Designing an antibody Fv against a kinesin light chain

A charged helical surface poses a chemical problem: its side chains are well solvated, and a binder must repay the cost of stripping their water away. The site on this target, a kinesin light chain from Petrosaviidae, mixed arginines and lysines with acidic residues and a few hydrophobic ones. All structures and binding effects described here were predicted by computation, and none was measured.

Target sequence, possibly a single domain: MSKDPKDQSVLMLHLAVTLYHLRQDEEAEKLALEVVQVREESFGKKSLPVGEALDCLVSIQTRLEREDSGILANLKRILSIQEELGCRNEEILTTLKKLLFYVNKMGLKDEKPALQRRLHYLKTRLKQRIPV

Starting Fv: VH: QVQLQQSDAELVKPGASVKISCKASGYTSTNNDIHWAKQKPEQGLEWIGYIDLDDGDSKYNEKFKGKATLTADKSSSTAYMQLNSLTSEDSAVYFCKRFEDDHWGQGTTLTVSS VL: DIQMTQSPASLSVSVGETVTITCRASENIYNQVAWYQQKQGKSPQLLVYAARYLIDGVPSRFSGSGSGTQYSLKINSLQSEDFGSYYCQHEYRYPWTFGGGTRLEIK

Backbone model:
Amino acid sequence: MSKDPKDQSVLMLHLAVTLYHLRQDEEAEKLALEVVQVREESFGKKSLPVGEALDCLVSIQTRLEREDSGILANLKRILSIQEELGCRNEEILTTLKKLLFYVNKMGLKDEKPALQRRLHYLKTRLKQRIPV
Amino acid sequence: QVQLQQSDAELVKPGASVKISCKASGYTSTNNDIHWAKQKPEQGLEWIGYIDLDDGDSKYNEKFKGKATLTADKSSSTAYMQLNSLTSEDSAVYFCKRFEDDHWGQGTTLTVSS
Amino acid sequence: DIQMTQSPASLSVSVGETVTITCRASENIYNQVAWYQQKQGKSPQLLVYAARYLIDGVPSRFSGSGSGTQYSLKINSLQSEDFGSYYCQHEYRYPWTFGGGTRLEIK
Repeated sequence: MSKDPKDQSVLMLHLAVTLYHLRQDEEAEKLALEVVQVREESFGKKSLPVGEALDCLVSIQTRLEREDSGILANLKRILSIQEELGCRNEEILTTLKKLLFYVNKMGLKDEKPALQRRLHYLKTRLKQRIPV
Repeated sequence: QVQLQQSDAELVKPGASVKISCKASGYTSTNNDIHWAKQKPEQGLEWIGYIDLDDGDSKYNEKFKGKATLTADKSSSTAYMQLNSLTSEDSAVYFCKRFEDDHWGQGTTLTVSS
Repeated sequence: DIQMTQSPASLSVSVGETVTITCRASENIYNQVAWYQQKQGKSPQLLVYAARYLIDGVPSRFSGSGSGTQYSLKINSLQSEDFGSYYCQHEYRYPWTFGGGTRLEIK
């Protein structure tokens, strides 16, 4: 059996997702936090594996109703990773929508216009589907 | 198709007031913030503020508080900027724009002449 | 207020040259910067938002970059239609101040 932290983190994330679906959110959160840490150390803080783990963590923390500011910070990290690594527009759009939800919930009026502009142009690009 | 039509150029005397309009037409947007900017000849742009056409929420550059008053008429989709106590320093082209999708008005030239 | 220091103020260049315009923010603006082009007698037009995203229809010879307090607009292989004025504007915190502008002229 592999003792590689990278391989172990895959199994740990699957378990966190399973615990989340089983409504064992506190255990799921603990495990997702550990996955984020292991992947940060193994792949670097601005890596797709970290972004994937953070997305799982955000889903768990949203259902647990954790502090909005912490969830918002994690969403900003996910977006930064997606933009740096050139992720698909559909993935970026999903993250932007989550960001806008929390910005609205927290009353952060100064941050809202920039997100709405980004959402507008991204939606427009997806509708046009420019051929290559 | 979104368009922003601004009112015609104004020639006014010092001390007067003027009200510039910015009528939005076209599709409904999730963000209807109308931003205003001032541009003096051979100079750059200054941000004045914005007003939300839907609920009237506004913010001002502190430099323009007391000089400019932003209002909105939701039923006609029109934003207004009133400029008070005019001096020659207020002579400029004034632009409105819808922020979300960057549709600009054509500009309104204000000339304050003694 | 956040100040945007734009340079150069003017630039005289030939078609085909590469141009870089810079804006320095007085504090971190977290990539919340827009770049505008303004032709003489016209309204400004948005070229780049969020520091790096080109508006559809803007030629790929334009690119935006930067982070933190330092941001740039680059024009590769300048074309005759690119001459005019360019402005940065931050969108991080009100008031949304503009840079001083860059006038790009034919040499």

Numbering runs sequentially along each chain, without an antibody scheme. Binder residues are marked heavy or light, and unmarked residues belong to the target. Initially, heavy F99 and light Y49 lay against R117, while light E91 formed a salt bridge with it. Heavy D57 paired with K109, light R52 with E83, and light D56 with R125. Each trial was compared with the baseline, the best design up to that point.

Trial 1. The light R93K+W96Y variant was predicted to bind more strongly, and it became the baseline. In CDR-L3, light R93 had grazed D110, whereas the lysine kept no steady contact. Light W96 had packed on P113, while the smaller tyrosine only brushed D110 and A114. Elsewhere, heavy D102 gained a salt bridge with R117 and light D56 lost its bridge with R125. The mutated residues' own contacts did not explain the gain, and neither mutation was tested alone.

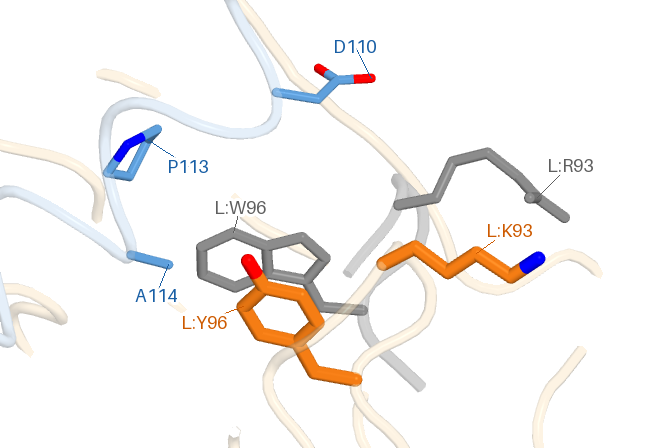
Light R93K+W96Y beside target D110, P113 and A114, with old side chains gray, new ones orange and target residues blue. In every panel, a dashed line is a polar contact in that particular model; a bond that most other predictions lack is treated as absent in the text.

Trial 2. Heavy D102N was worth a look, because it was predicted to impair binding. The CDR-H3 aspartate's salt bridge with R117 became a hydrogen bond from a neutral amide. Since asparagine keeps nearly the same shape, the charge probably mattered, although contacts also shifted elsewhere. The aspartate stayed.

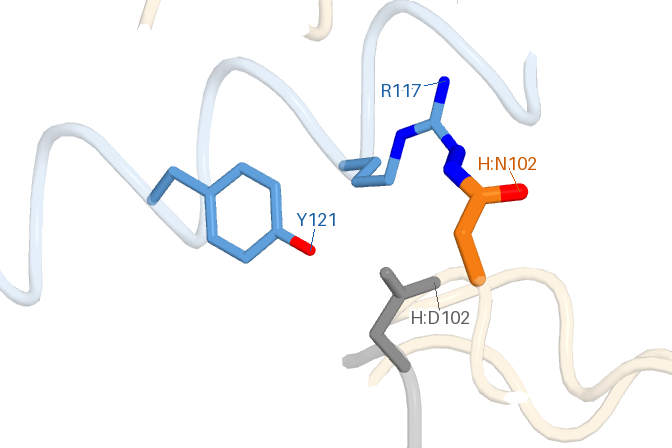
Heavy D102N with target R117 and Y121.

Trial 3. When heavy F99Y was introduced, predicted binding stayed about the same. The CDR-H3 phenylalanine had packed on P113, A114 and R117. Tyrosine retained the packing and backbone hydrogen bond with R117 but left P113 and A114. New light-chain packing on R117 and R118 may have compensated. The baseline was unchanged.

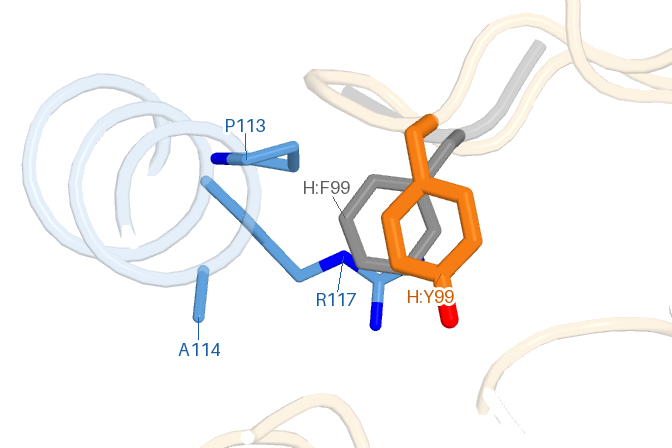
Heavy F99Y with target P113, A114 and R117.

Trial 4. For the heavy D33L variant, predicted affinity relative to the baseline fell. The CDR-H1 aspartate had scarcely reached P113, and leucine packed against it. A hydrocarbon side chain on a proline ring looks favorable, so this contact did not explain the loss. Removing a negative charge near a basic stretch of the target may have cost more than the packing returned. The mutation was dropped.

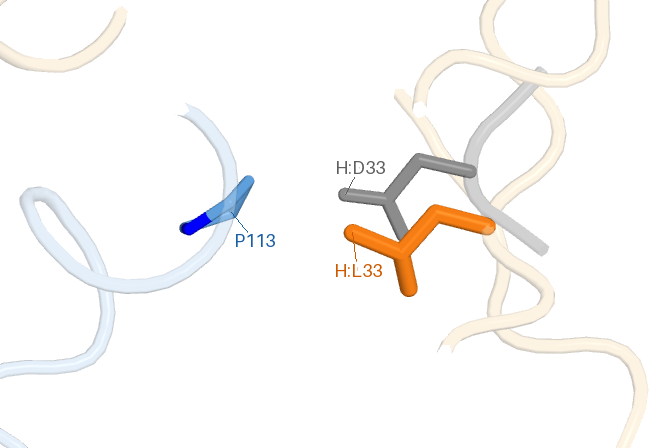
Heavy D33L with target P113.

Trial 5. The heavy E100K + light Y53D variant was predicted to bind far less strongly, and it was discarded. Heavy E100 in CDR-H3 had rested on Q116 and H120, and light Y53 in CDR-L2 on E83. The variant could not be placed on the target with confidence, so its contacts were unknown. A lysine near R117 and an aspartate near E83 could each have caused repulsion, but their effects were not separated.

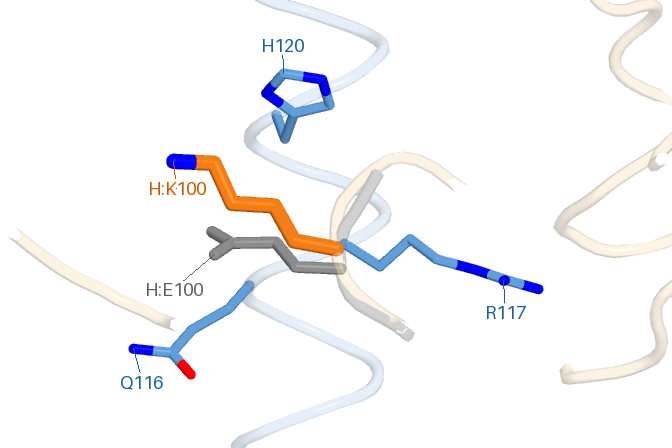
Heavy E100K, one of the paired mutations, with target Q116, R117 and H120.

Trial 6. Light Y30W deserved attention, because it improved modelled binding. The CDR-L1 tyrosine had made no lasting contact, whereas tryptophan packed on K76, R77 and S80. Lysine and arginine carry long hydrocarbon stems beneath their charges, and the larger indole probably covered these more effectively. Light N31 and light R52 also gained contacts with E84. This variant became the baseline.

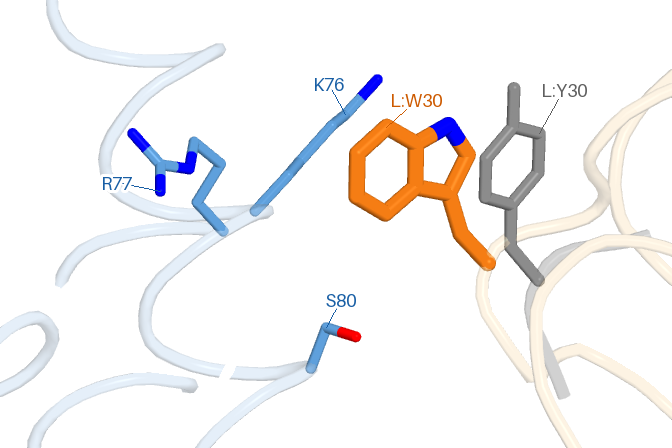
Light Y30W with target K76, R77 and S80.

Trial 7. With light Y53L in the binder, predicted binding weakened greatly. Tyrosine had packed on E83, which leucine hardly reached, and light W30 lost its contact with S80. New interactions of light L54 and light D56 with R125 did not make up the difference. The position seemed to need the reach, flat ring or hydroxyl of tyrosine, which was retained.

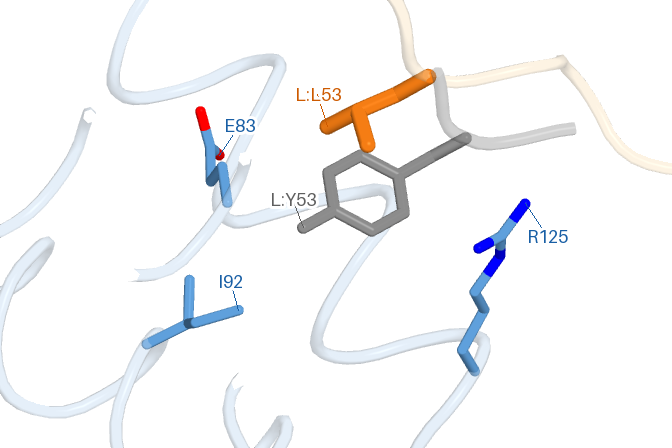
Light Y53L with target E83, I92 and R125.

Trial 8. For the light E91T variant, computed affinity fell sharply. The CDR-L3 glutamate had formed a salt bridge with R117, while the short, neutral threonine only skimmed A114 and R117. Contacts of light W30 with R77 and light N31 with E84 also disappeared. As in trial 2, R117 appeared to want a negatively charged partner. The glutamate stayed.

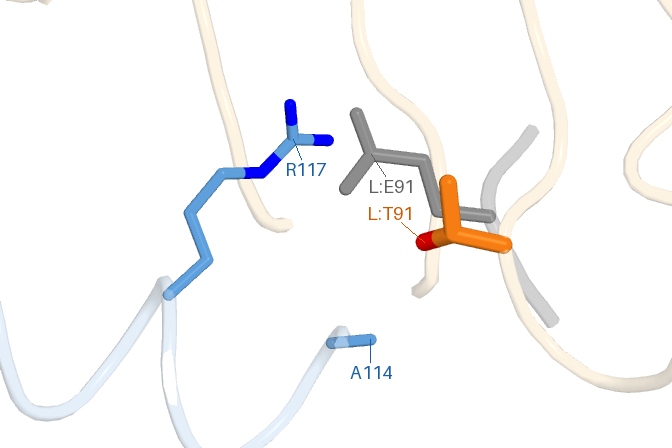
Light E91T with target A114 and R117.

Trial 9. The heavy Y27Q variant was expected to bind about as strongly as the baseline. Neither side chain at this CDR-H1 position held a steady target contact, which likely explained why such a large chemical change was tolerated. Heavy E100 lost its packing on Q116 without evident cost. The mutation was not carried forward.

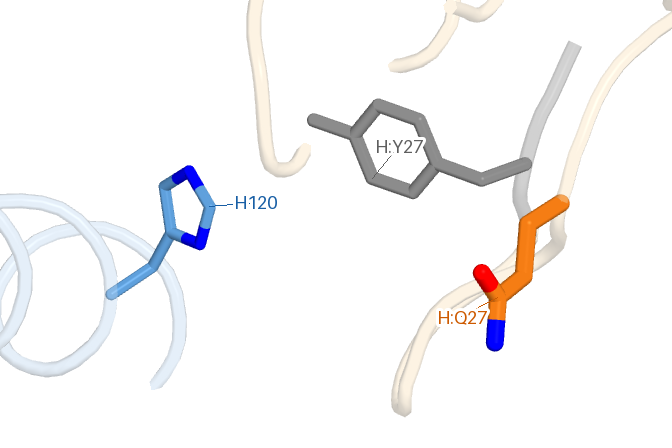
Heavy Y27Q with target H120.

Trial 10. Light Q32D+A50Y was worth examining, because it was predicted to impair binding severely. Light Q32 in CDR-L1 had hydrogen-bonded to R118, but the shorter aspartate made only glancing contact with A114 and R118, despite its complementary charge. Light A50 in CDR-L2 had packed on R118, and tyrosine added E83. Meanwhile light W30 came away from R77 and S80. Either the lost hydrogen bond or crowding by the new ring could have been responsible, and both mutations were dropped.

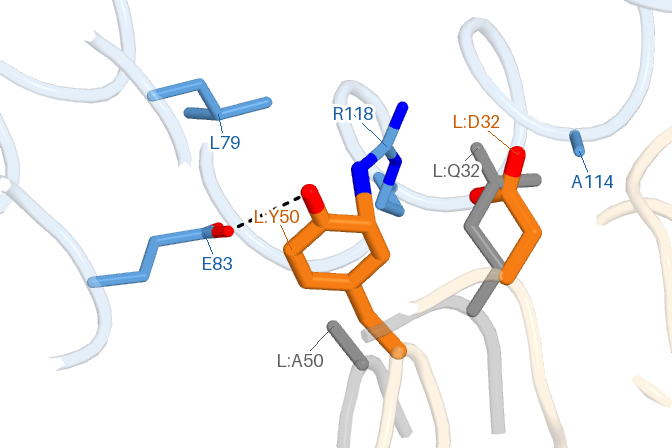
Light Q32D+A50Y with target L79, E83, A114 and R118.

Trial 11. When light Y49F was introduced, predicted binding improved greatly. This framework tyrosine had packed on R118 and Y121, and phenylalanine lay against R117 as well. Nearby, light Y53 gained a hydrogen bond to E83 and packing on R118 and Y121, while heavy E100 and heavy D101 lost contacts. Burying a hydroxyl without a partner is costly, so removing it may have let both light-chain rings settle closer to the helix. This variant became the baseline.

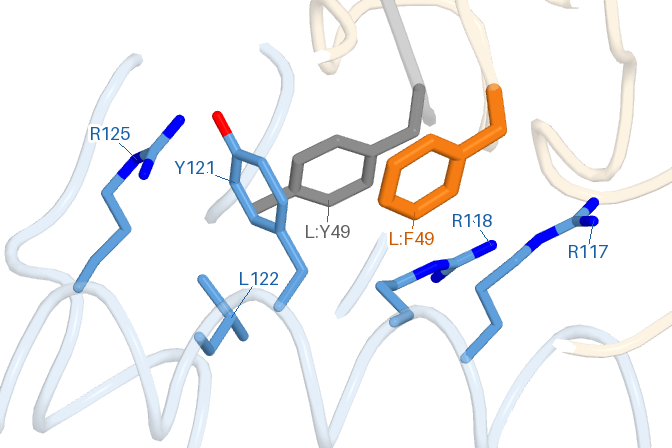
Light Y49F with target R117, R118, Y121, L122 and R125.

Trial 12. For the light R52W variant, predicted affinity declined. The CDR-L2 arginine had by now only marginal contact with E83 and E84, and tryptophan had none that persisted. Charges attract at a distance, so the arginine may have helped without a firm salt bridge. It was kept.

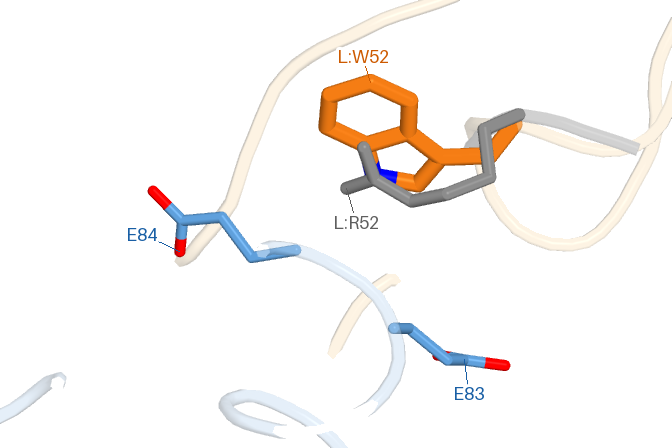
Light R52W with target E83 and E84.

Trial 13. The heavy F99Y variant, tested again, was predicted to bind about as strongly as the newer baseline. This time tyrosine gave up the packing on P113, A114 and R117, keeping only the backbone hydrogen bond to R117, while light N31 gained a hydrogen bond to E84. The precise packing of this ring apparently mattered little. Phenylalanine remained.

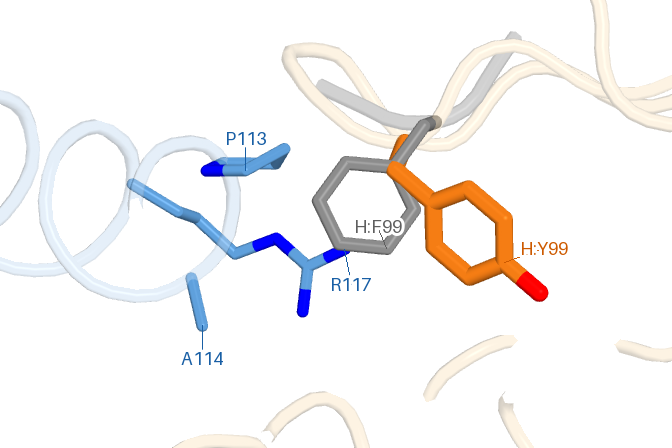
Heavy F99Y in the newer baseline, with target P113, A114 and R117.

Trial 14. Light Y92V merited a look, because it greatly impaired computed binding. The CDR-L3 tyrosine had hydrogen-bonded to K76 and packed on E111, linking separate helical segments. Valine, shorter and without a hydroxyl, merely brushed D110 and E111. Light W30, light Y53 and light K93 also lost packing, suggesting that the tyrosine helped seat the light chain. It stayed.

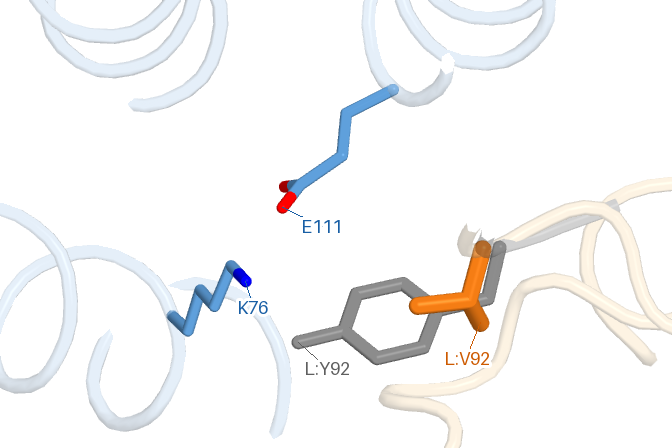
Light Y92V with target K76 and E111.

Trial 15. With heavy D57Y+F99H introduced, predicted binding became much weaker. Heavy D57 in CDR-H2 had formed a salt bridge with K109, and tyrosine found no stable partner. Histidine at heavy position 99 traded the packing on P113, A114 and R117 for another hydrogen bond to R117, keeping the backbone one. Because heavy F99Y had shed that packing harmlessly, the broken salt bridge was a plausible cause, but histidine was never tested alone. Both mutations were dropped.

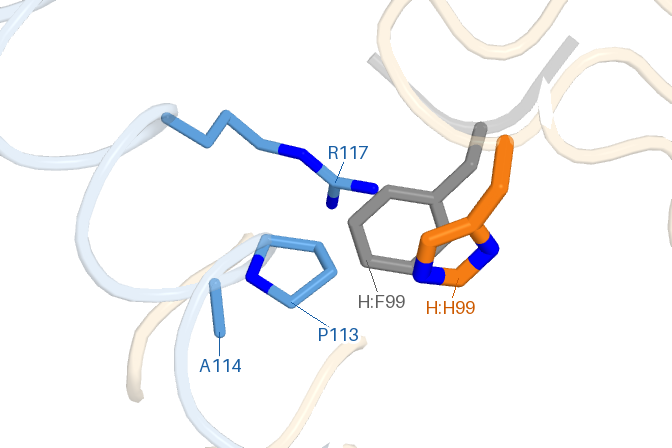
Heavy F99H, one of the paired mutations, with target P113, A114 and R117.

The best design overall came from trial 11 and carried light Y30W+Y49F+R93K+W96Y. It had a confidently modelled interface and was predicted to bind far better than the starting Fv.

Final Fv: VH: QVQLQQSDAELVKPGASVKISCKASGYTSTNNDIHWAKQKPEQGLEWIGYIDLDDGDSKYNEKFKGKATLTADKSSSTAYMQLNSLTSEDSAVYFCKRFEDDHWGQGTTLTVSS VL: DIQMTQSPASLSVSVGETVTITCRASENIWNQVAWYQQKQGKSPQLLVFAARYLIDGVPSRFSGSGSGTQYSLKINSLQSEDFGSYYCQHEYKYPYTFGGGTRLEIK

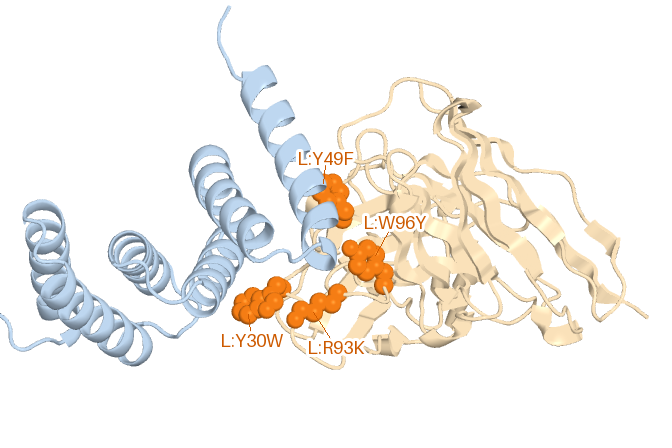
The whole final complex, with the target pale blue, the binder pale orange and the side chains that differ from the start as orange spheres.

For this target, the predictions favored aromatic rings laid across long, charged side chains, mostly by the binder's light chain. They favored phenylalanine at light 49 against R117, R118 and Y121, and tryptophan at light 30 against K76, R77 and S80. Tyrosine suited light 53 and light 92, where its hydroxyl could reach E83 and K76 respectively. Heavy 99 accepted phenylalanine or tyrosine.

Around these rings, the predictions favored acidic residues near R117, at light 91 and heavy 102, and arginine at light 52 near E83 and E84. Paired mutations gave weaker support for keeping heavy D57 opposite K109, light Q32 and light A50 beside R118, and heavy E100. The predictions argued against exchanging the hydrogen-bonding tyrosines for aliphatic residues, neutralizing the partners of R117, or trading charge for hydrophobic bulk at heavy 33 and light 52.